The target is 7-methyl-GTP pyrophosphatase from Shewanella sp., and the binder is an 81-residue minibinder.

Target sequence: MTPQLILASTSVFRQALLQKLGLAFGSCNPDIDESPMTNESAQDLVLRLAKAKAKAGATHFPHGLIIGSDQVAVIDGKIIGKPLNRENAIKQLSQASGKVITFYTGLALYDAKTGEVTAQVEPFTVHFRQLTAAQIVAYVDKEQPFYCAGSFKSEGLGIALFTRLEGRDPNTLIGLPLILLTEMLLNHGIDVLAD

Starting binder: QTLQEAFREAARSGSLYLFYLLASYALEQSRQAGSSEPLSDAVLSQFDEANREEVRRIFREVGASGDVRELARRLREFFER

Predicted starting complex, target first:
Amino acid sequence: MTPQLILASTSVFRQALLQKLGLAFGSCNPDIDESPMTNESAQDLVLRLAKAKAKAGATHFPHGLIIGSDQVAVIDGKIIGKPLNRENAIKQLSQASGKVITFYTGLALYDAKTGEVTAQVEPFTVHFRQLTAAQIVAYVDKEQPFYCAGSFKSEGLGIALFTRLEGRDPNTLIGLPLILLTEMLLNHGIDVLAD
Amino acid sequence: QTLQEAFREAARSGSLYLFYLLASYALEQSRQAGSSEPLSDAVLSQFDEANREEVRRIFREVGASGDVRELARRLREFFER
């Protein structure tokens, strides 16, 4: 008997990503406290929150297989948010110049029937070119990337800022590691490619 | 989060792929509901009343052709206003 698959997320983007796998699923609001703990690394944070969201979803689905996920972006070991304005976008890109921005995504699969949890953190790393102040200003003024963590837009002129994109799965950057999820589901006896 | 909220978030990022992803999701949700229209009433209800007629029109005009890339382009134009 195939367990009921549940995505513990209100993110329509994560719901749309999961739909790509072709499996029937429900969704729910995990409604947990997402605040970081003192001295918690980005990786520990997203791992903990992914697990907590999956566990919270099991409250209403006691025989379900529950997916939880969480993501943050990091420069120089510090979690960053959206810049929200021109000055902050220039500052973020200046900090990233010649360095990296890493997105850490936690993914958890919780079996509500057995209490078993499987979880992993998957990175996606954006490698930046050495950029001059003039290049950064020109990019920010052309693209106005004020609501994108890292101050770049993934589809557009932003490609000129990078020397390399490093990751296993582009869906991870959006918010749900689908290649990894496929592996976790297979290890749990669910083959997305089976009839 | 509603589909309209997600489209507005996609508009803030400027990502055409996110519009494509959301449009595909809306079409599939409506198909699963058994709708004869490109969007079911349940999916349409996730948009503010003021936007529903235009959203319905965009999906009817472009969704019928199956050109989800053009659908995404039209939706981006609408929600970026």
């Amino acid at each position: 008997m195939t367990p009921q698959l549940i995505l513990a997320s209100t993110s329509v983007f994560r719901q749309a990503l999961l739909q790509k796998l072709g499996l029937a699923f429900g969704s729910c609001n995990p409604d947990i406290d997402e605040s970081p703990m003192t001295n918690e690394s980005a990786q520990d944070l997203v791992l903990r929150l992914a697990k907590a969201k999956a566990k919270a979803g099991a409250t209403h689905f006691p025989h379900g297989l529950i997916i939880g996920s969480d993501q943050v972006a990091v420069i120089d070991g510090k979690i960053i948010g959206k810049p929200l304005n021109r000055e902050n976008a220039i500052k973020q890109l200046s900090q990233a110049s010649g360095k990296v921005i890493t997105f850490y995504t936690g993914l958890a699969l919780y079996d509500a029937k057995t209490g078993e949890v499987t979880a992993q953190v998957e990175p996606f790393t954006v490698h930046f070119r050495q950029l001059t102040a003039a290049q950064i200003v020109a990019y920010v003024d052309k693209e106005q990337p004020f609501y994108c963590a890292g101050s770049f837009k993934s589809e557009g002129l932003g490609i000129a800022l990078f020397t390399r994109l490093e990751g296993r799965d582009p869906n991870t950057l959006i918010g749900l590691p689908l290649i990894l999820l496929t592996e976790m589901l297979l290890n749990h006896g669910i083959d997305v490619l089976a009839d | 989060q509603t589909l309209q909220e997600a489209f507005r978030e996609a508009a803030r990022s400027g990502s055409l792929y996110l519009f494509y992803l959301l449009a595909s999701y809306a079409l599939e949700q409506s198909r699963q509901a058994g709708s004869s229209e490109p969007l079911s009433d349940a999916v349409l209800s996730q948009f503010d009343e003021a936007n529903r007629e235009e959203v319905r029109r965009i999906f009817r005009e472009v969704g019928a052709s199956g050109d989800v890339r053009e659908l995404a382009r039209r939706l981006r134009e609408f929600f970026e206003r």

The site includes a helical stretch of the target from V12 to K20, the nearby I174, and loops carrying Y147, C148, K153 and E155. The binder meets it mainly with helices 1 and 2. All structures and binding effects here are computed, not measured. Each trial modifies the current lead, the best design so far.

## Trial 1: L22Q + E28H

In binder helix 2, L22 rests against target F13 and E28 against target Q19. Introduced into the binder, L22Q + E28H gives a predicted affinity that is severely compromised. The variant has no reliable placement on the target. Putting a polar amide beside a phenyl ring is a plausible cause, but neither replacement is tested alone.

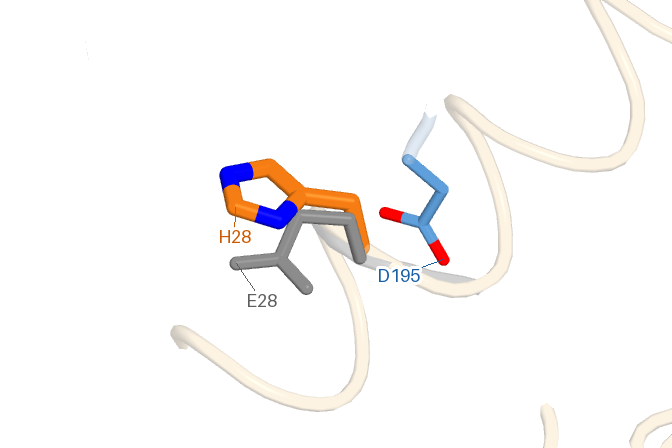
E28H with target D195 and the old binder overlaid on the new pose, with the old side chain gray, the new one orange and the target blue. Only one of the repeated predictions is pictured each time, with dashes for its possible hydrogen bonds; the text goes by what most predictions agree on, which may be fewer bonds.

## Trial 2: Q1Y

The binder's N-terminal Q1 lies against target V12 and hydrogen-bonds to its backbone. Model output for Q1Y: greatly impaired binding. Tyrosine still touches V12 but loses the hydrogen bond, and contacts shift elsewhere. A new salt bridge from binder E9 to target K82 does not compensate, suggesting that glutamine helps anchor the terminus.

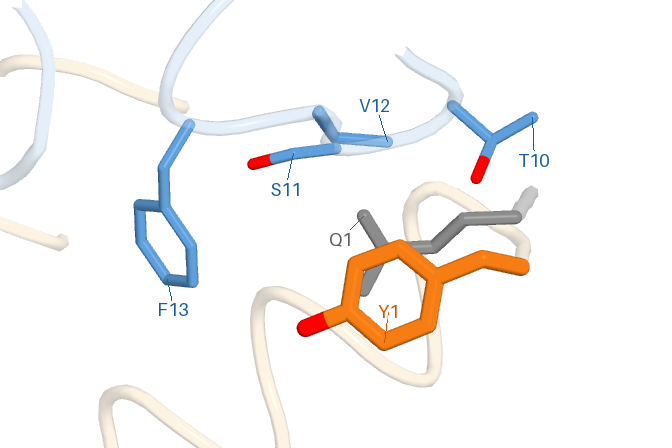
Q1Y with target T10, S11, V12 and F13.

## Trial 3: L3V

Binder L3, in helix 1, only grazes target V12. The L3V mutant is computationally classed as roughly affinity-neutral and is not kept. Valine is equally peripheral, which may explain the tolerance despite some reshuffling around target K153 and E155.

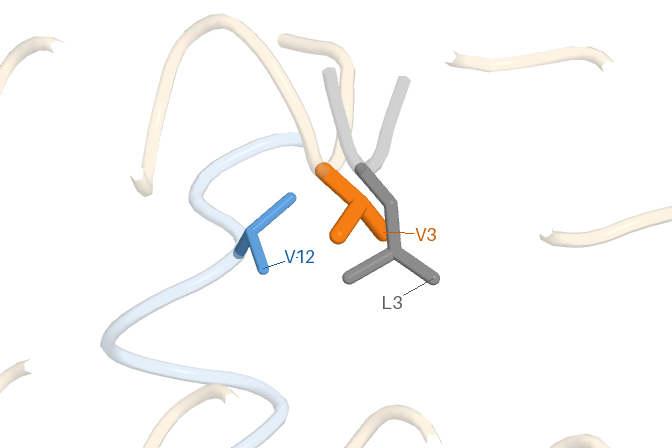
L3V with target V12.

## Trial 4: E28T

Binder E28 leans on target Q19. Compared with the current lead, E28T is predicted to bind slightly better, and it is carried forward. Threonine keeps the contact, and binder R12 gains a backbone hydrogen bond to target K153. The local contacts do not explain the small gain.

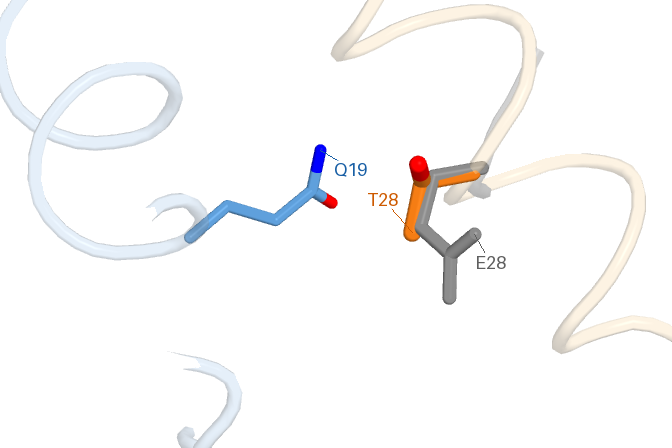
E28T with target Q19.

## Trial 5: T2I

T2, in the binder's N-terminal loop, makes only marginal contact with target V12. If T2I is made, binding is expected to be far poorer. Isoleucine settles against V12, while binder Q1 loses its hold there and binder A6 leaves target F13. The new hydrophobic contact appears to displace a more valuable arrangement.

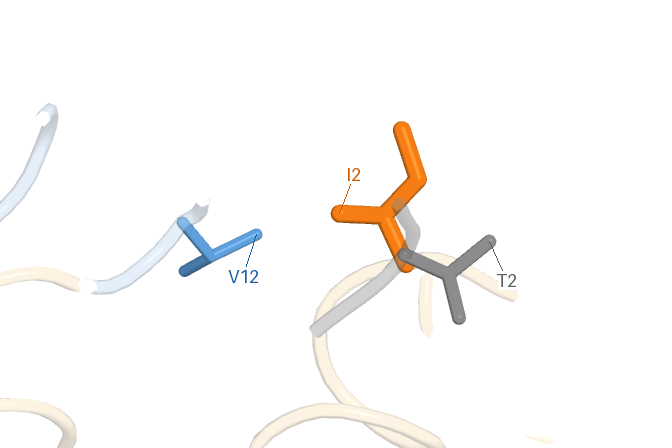
T2I with target V12.

## Trial 6: Y17Q + Y25F

In helix 2, binder Y17 hydrogen-bonds to target K20, touches I174 and makes a backbone hydrogen bond to E155. Binder Y25 lies across target V12, Q15, A16 and Q19, hydrogen-bonding to Q15. Introducing Y17Q + Y25F improves predicted affinity, and this variant becomes the current lead.

Glutamine keeps only the backbone bond, while phenylalanine keeps the packing without the hydrogen bond. The lost interactions seem dispensable, but the contacts do not reveal the source of the gain.

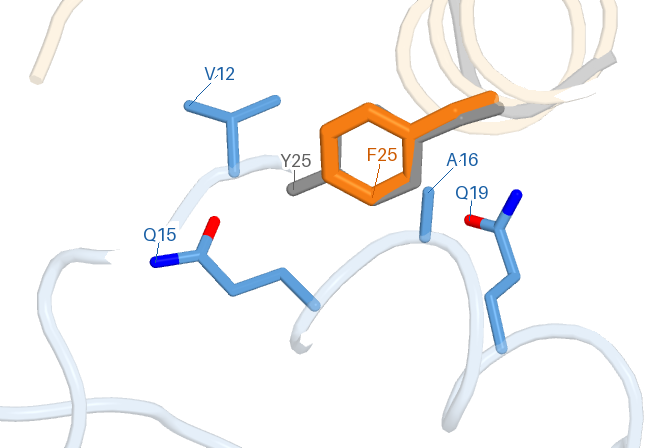
Y25F with target V12, Q15, A16 and Q19.

## Trial 7: A6F + E9F

In helix 1, binder A6 sits against target V12 and F13, and binder E9 also meets F13. Model output for A6F + E9F: severely impaired binding. No dependable complex emerges. The added rings may crowd a closely fitted helix face, although their effects cannot be separated.

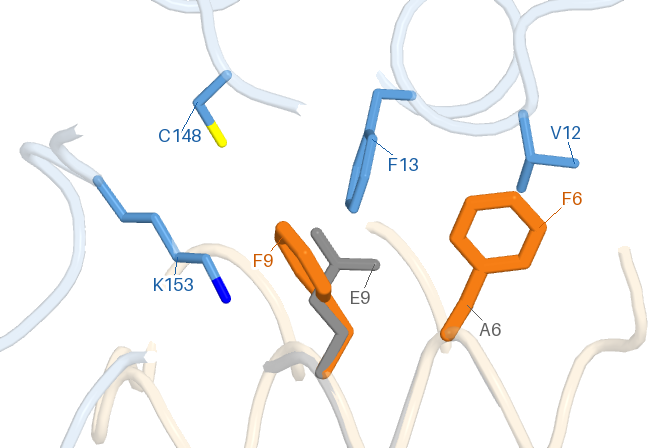
A6F + E9F with target V12, F13, C148 and K153, the old binder overlaid on the new pose.

## Trial 8: Q17Y

Binder Q17 engages target E155 through a backbone hydrogen bond. The reversion Q17Y has a predicted classification of about affinity-neutral, so glutamine stays. Tyrosine recovers its contacts with target K20 and I174, and binder F25 gains a backbone bond to target Q19. Extra hydrogen bonds need not help, perhaps because the groups involved must give up bonds to water.

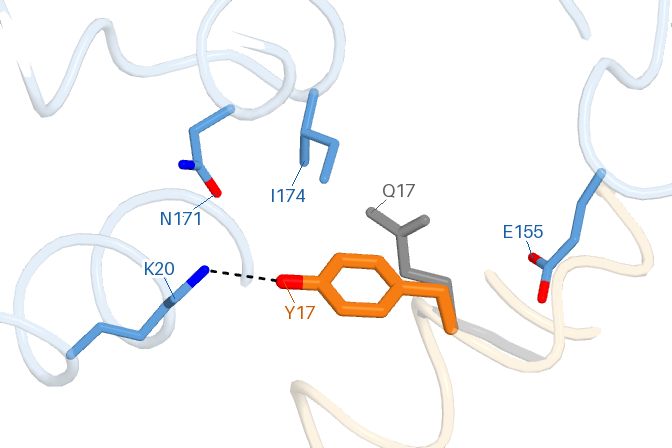
Q17Y with target K20, E155, N171 and I174.

## Trial 9: F25Y + T28E

Binder F25 covers target V12, Q15, A16 and Q19, and binder T28 touches Q19. Against the current lead, the modelled binding of F25Y + T28E is judged about equivalent, and the pair is not adopted. The packing persists and the hydrogen bond to target Q15 returns. Taken with trial 8, this leaves neither replacement in trial 6 with clear individual credit.

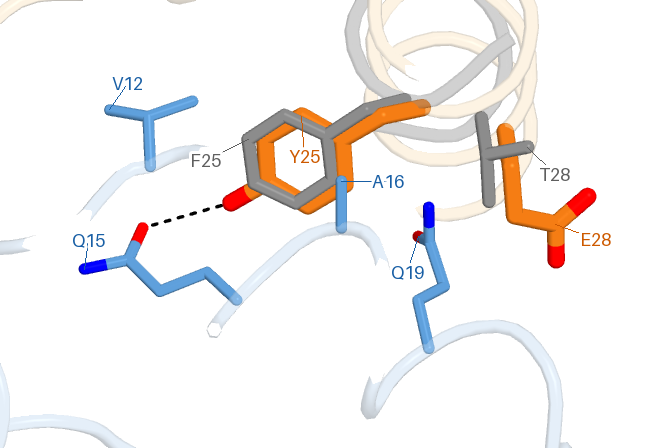
F25Y + T28E with target V12, Q15, A16 and Q19.

## Trial 10: Q1N + E9I

Binder Q1 bonds to the backbone of target V12, and binder E9 rests on target F13. With Q1N + E9I, binding is expected to be much poorer. Isoleucine maintains the F13 contact, but asparagine only brushes target T10 and V12. Its amide, one methylene shorter in reach, may miss the backbone, though E9I could also contribute.

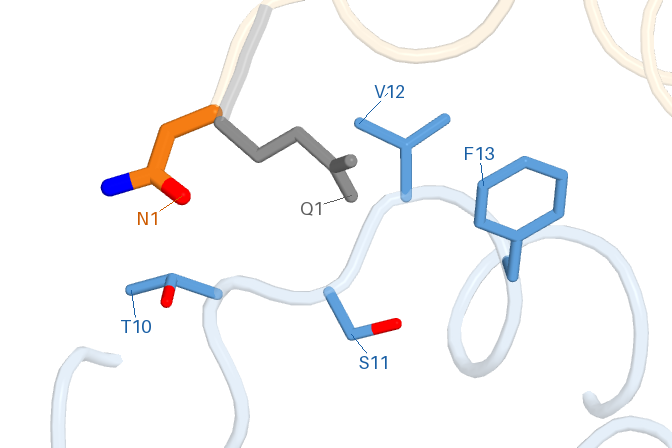
Q1N with target T10, S11, V12 and F13.

## Trial 11: A10F + Q17Y

Binder A10, in helix 1, touches target F13, and binder Q17 has its backbone bond to target E155. Introduced together, A10F + Q17Y leave predicted affinity badly compromised. Phenylalanine finds no stable partner, tyrosine meets target K20 and I174 without the E155 bond, and binder Q1 loses its bond to target V12. Since Q17Y alone is about neutral, bulk at position 10 probably shifts the binder.

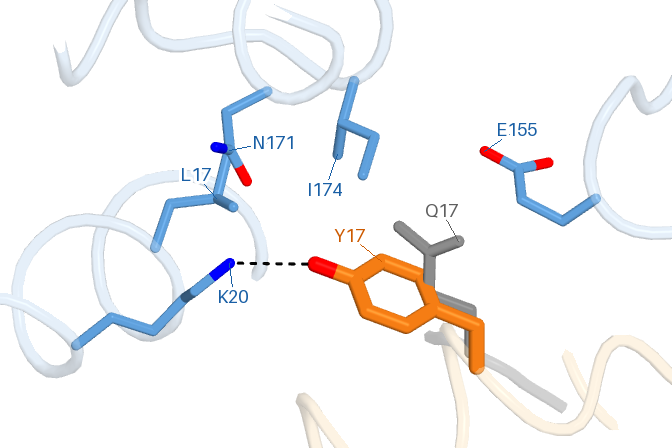
Q17Y with target L17, K20, E155, N171 and I174.

## Trial 12: S13R + Q17Y

Binder S13, late in helix 1, skims target C148 and K153, while binder Q17 bonds to target E155. Model output for S13R + Q17Y: essentially unaltered binding, so the current lead stands. Tyrosine regains its original contacts. Arginine reaches target F13 and C148 but also nears K82, where charge repulsion may cancel the added packing.

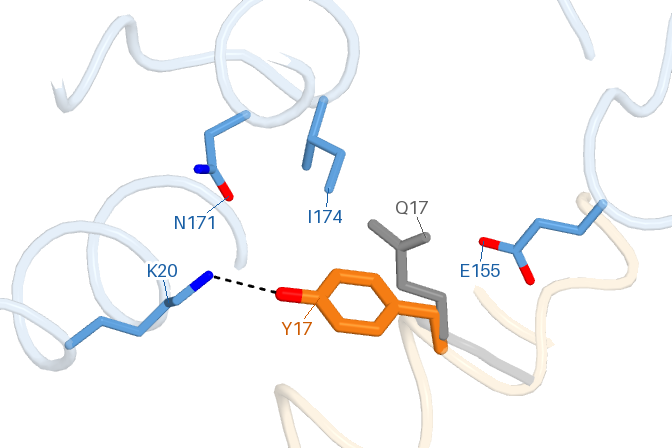
Q17Y with target K20, E155, N171 and I174.

## Trial 13: S13Y

Binder S13 again starts at the fringe of target C148 and K153. The S13Y mutant is predicted to be roughly affinity-neutral and is set aside. The ring lies against C148, while binder A10 loses contact with target F13, possibly an even trade.

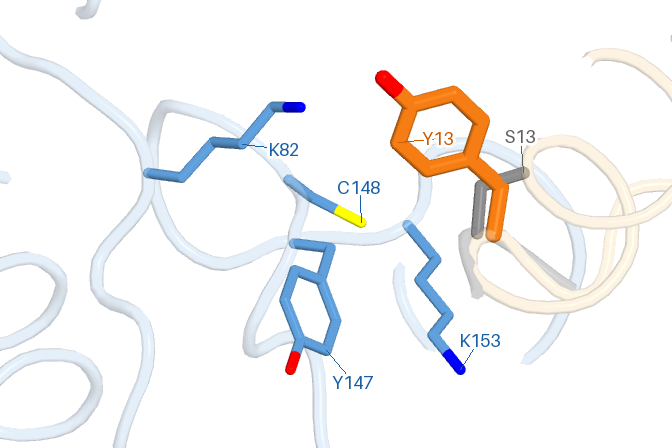
S13Y with target K82, Y147, C148 and K153.

## Trial 14: A6M + T28N

Binder A6 fits against target V12 and F13, and binder T28 against target Q19. Compared with the current lead, A6M + T28N is computed to bind far worse. Its position on the target is uncertain. Position 28 accepts both glutamate and threonine, so suspicion falls on the longer side chain at position 6, though this pair cannot settle it.

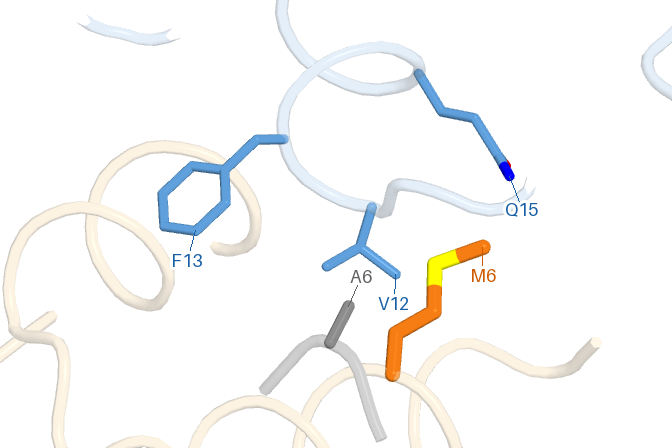
A6M with target V12, F13 and Q15.

## Trial 15: R12E + S13Q

In helix 1, binder R12 lies against target Y147, and binder S13 scarcely reaches target C148 and K153. If R12E + S13Q is made, binding is expected to be slightly better, and both replacements are kept.

Glutamate retains the Y147 contact, while glutamine hydrogen-bonds to the Y147 backbone and touches C148. Binder A10 loses contact with target F13. The new bond may help, as may reduced positive charge near the target's lysines, but neither effect is isolated.

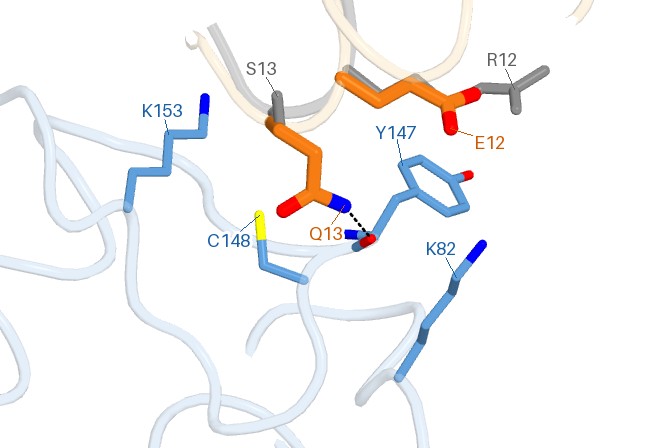
R12E + S13Q with target K82, Y147, C148 and K153.

## Trial 16: A6M

Binder A6 still nestles against target V12 and F13. Introduced alone, A6M gives a sharply compromised predicted affinity. Again no trustworthy pose results. Methionine is enough to cause the loss, which suggests there is little room beyond alanine's methyl group.

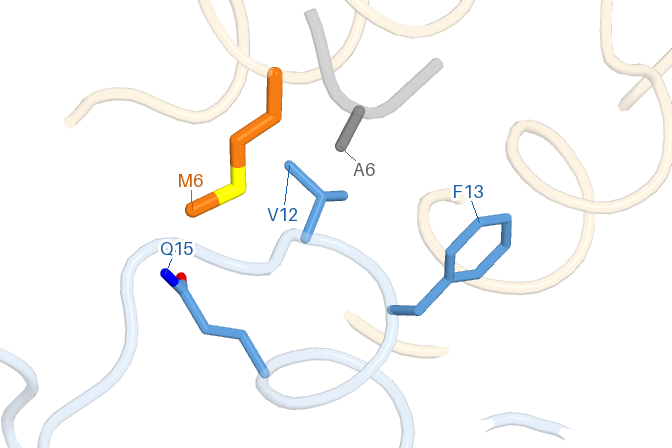
A6M with target V12, F13 and Q15.

## Trial 17: Q13Y + L18V

Binder Q13 bonds to the backbone of target Y147 and touches C148. Binder L18, in helix 2, bridges target F13 and I174. Model output for Q13Y + L18V: greatly impaired binding.

Tyrosine contacts Y147 and C148 without the hydrogen bond, and valine no longer reaches I174. Binder A6 also leaves target F13, and binder Q29 loses its bond to target Q19. Tyrosine at position 13 is tolerated in trial 13, so shortening L18 is the likelier main cause.

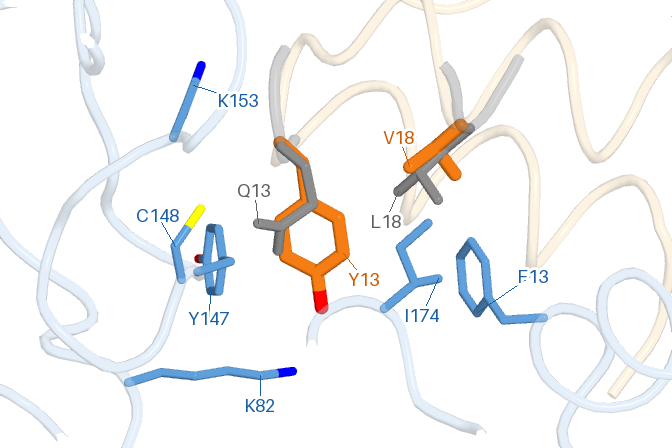
Q13Y + L18V with target F13, K82, Y147, C148, K153 and I174.

## Final design

The best design is that of trial 15, carrying R12E + S13Q + Y17Q + Y25F + E28T. It is predicted to bind far better than the start, with a confidently modelled interface.

Final binder: QTLQEAFREAAEQGSLQLFYLLASFALTQSRQAGSSEPLSDAVLSQFDEANREEVRRIFREVGASGDVRELARRLREFFER

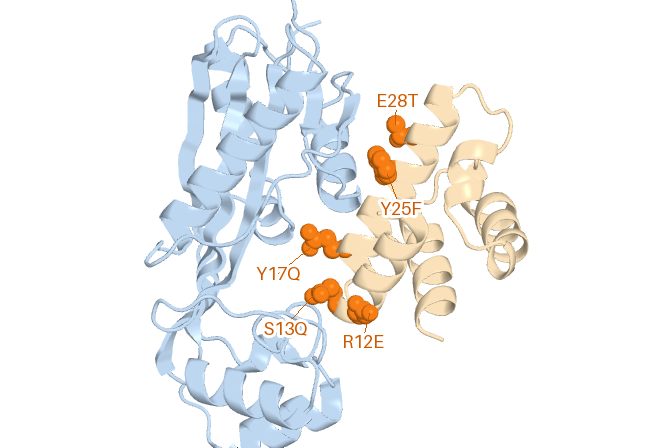
The final complex, with the target pale blue, the binder pale orange and side chains that differ from the start as orange spheres.

## What the target wants

The predictions favor a close hydrophobic fit around target V12 and F13, with a small alanine at binder position 6 and leucines at 18 and 22, the former also reaching target I174. Binder L21 and an aromatic ring at 25, with or without a hydroxyl, extend this packing along the target helix.

At the edges they favor polar anchors: glutamine at binder position 1 for the backbone of target V12 and, more tentatively, glutamine at 13 for the backbone of target Y147, paired with glutamate at binder position 12. Binder residues 15 to 17 hydrogen-bond to target E155, and binder Q29 to target Q19. Binder positions 3, 17 and 28 allow some variation.

The predictions argue against bulk at binder positions 6 and 10, and against N-terminal replacements that dislodge Q1. On the weaker evidence of paired replacements, shortening binder L18 or making L22 polar is also best avoided.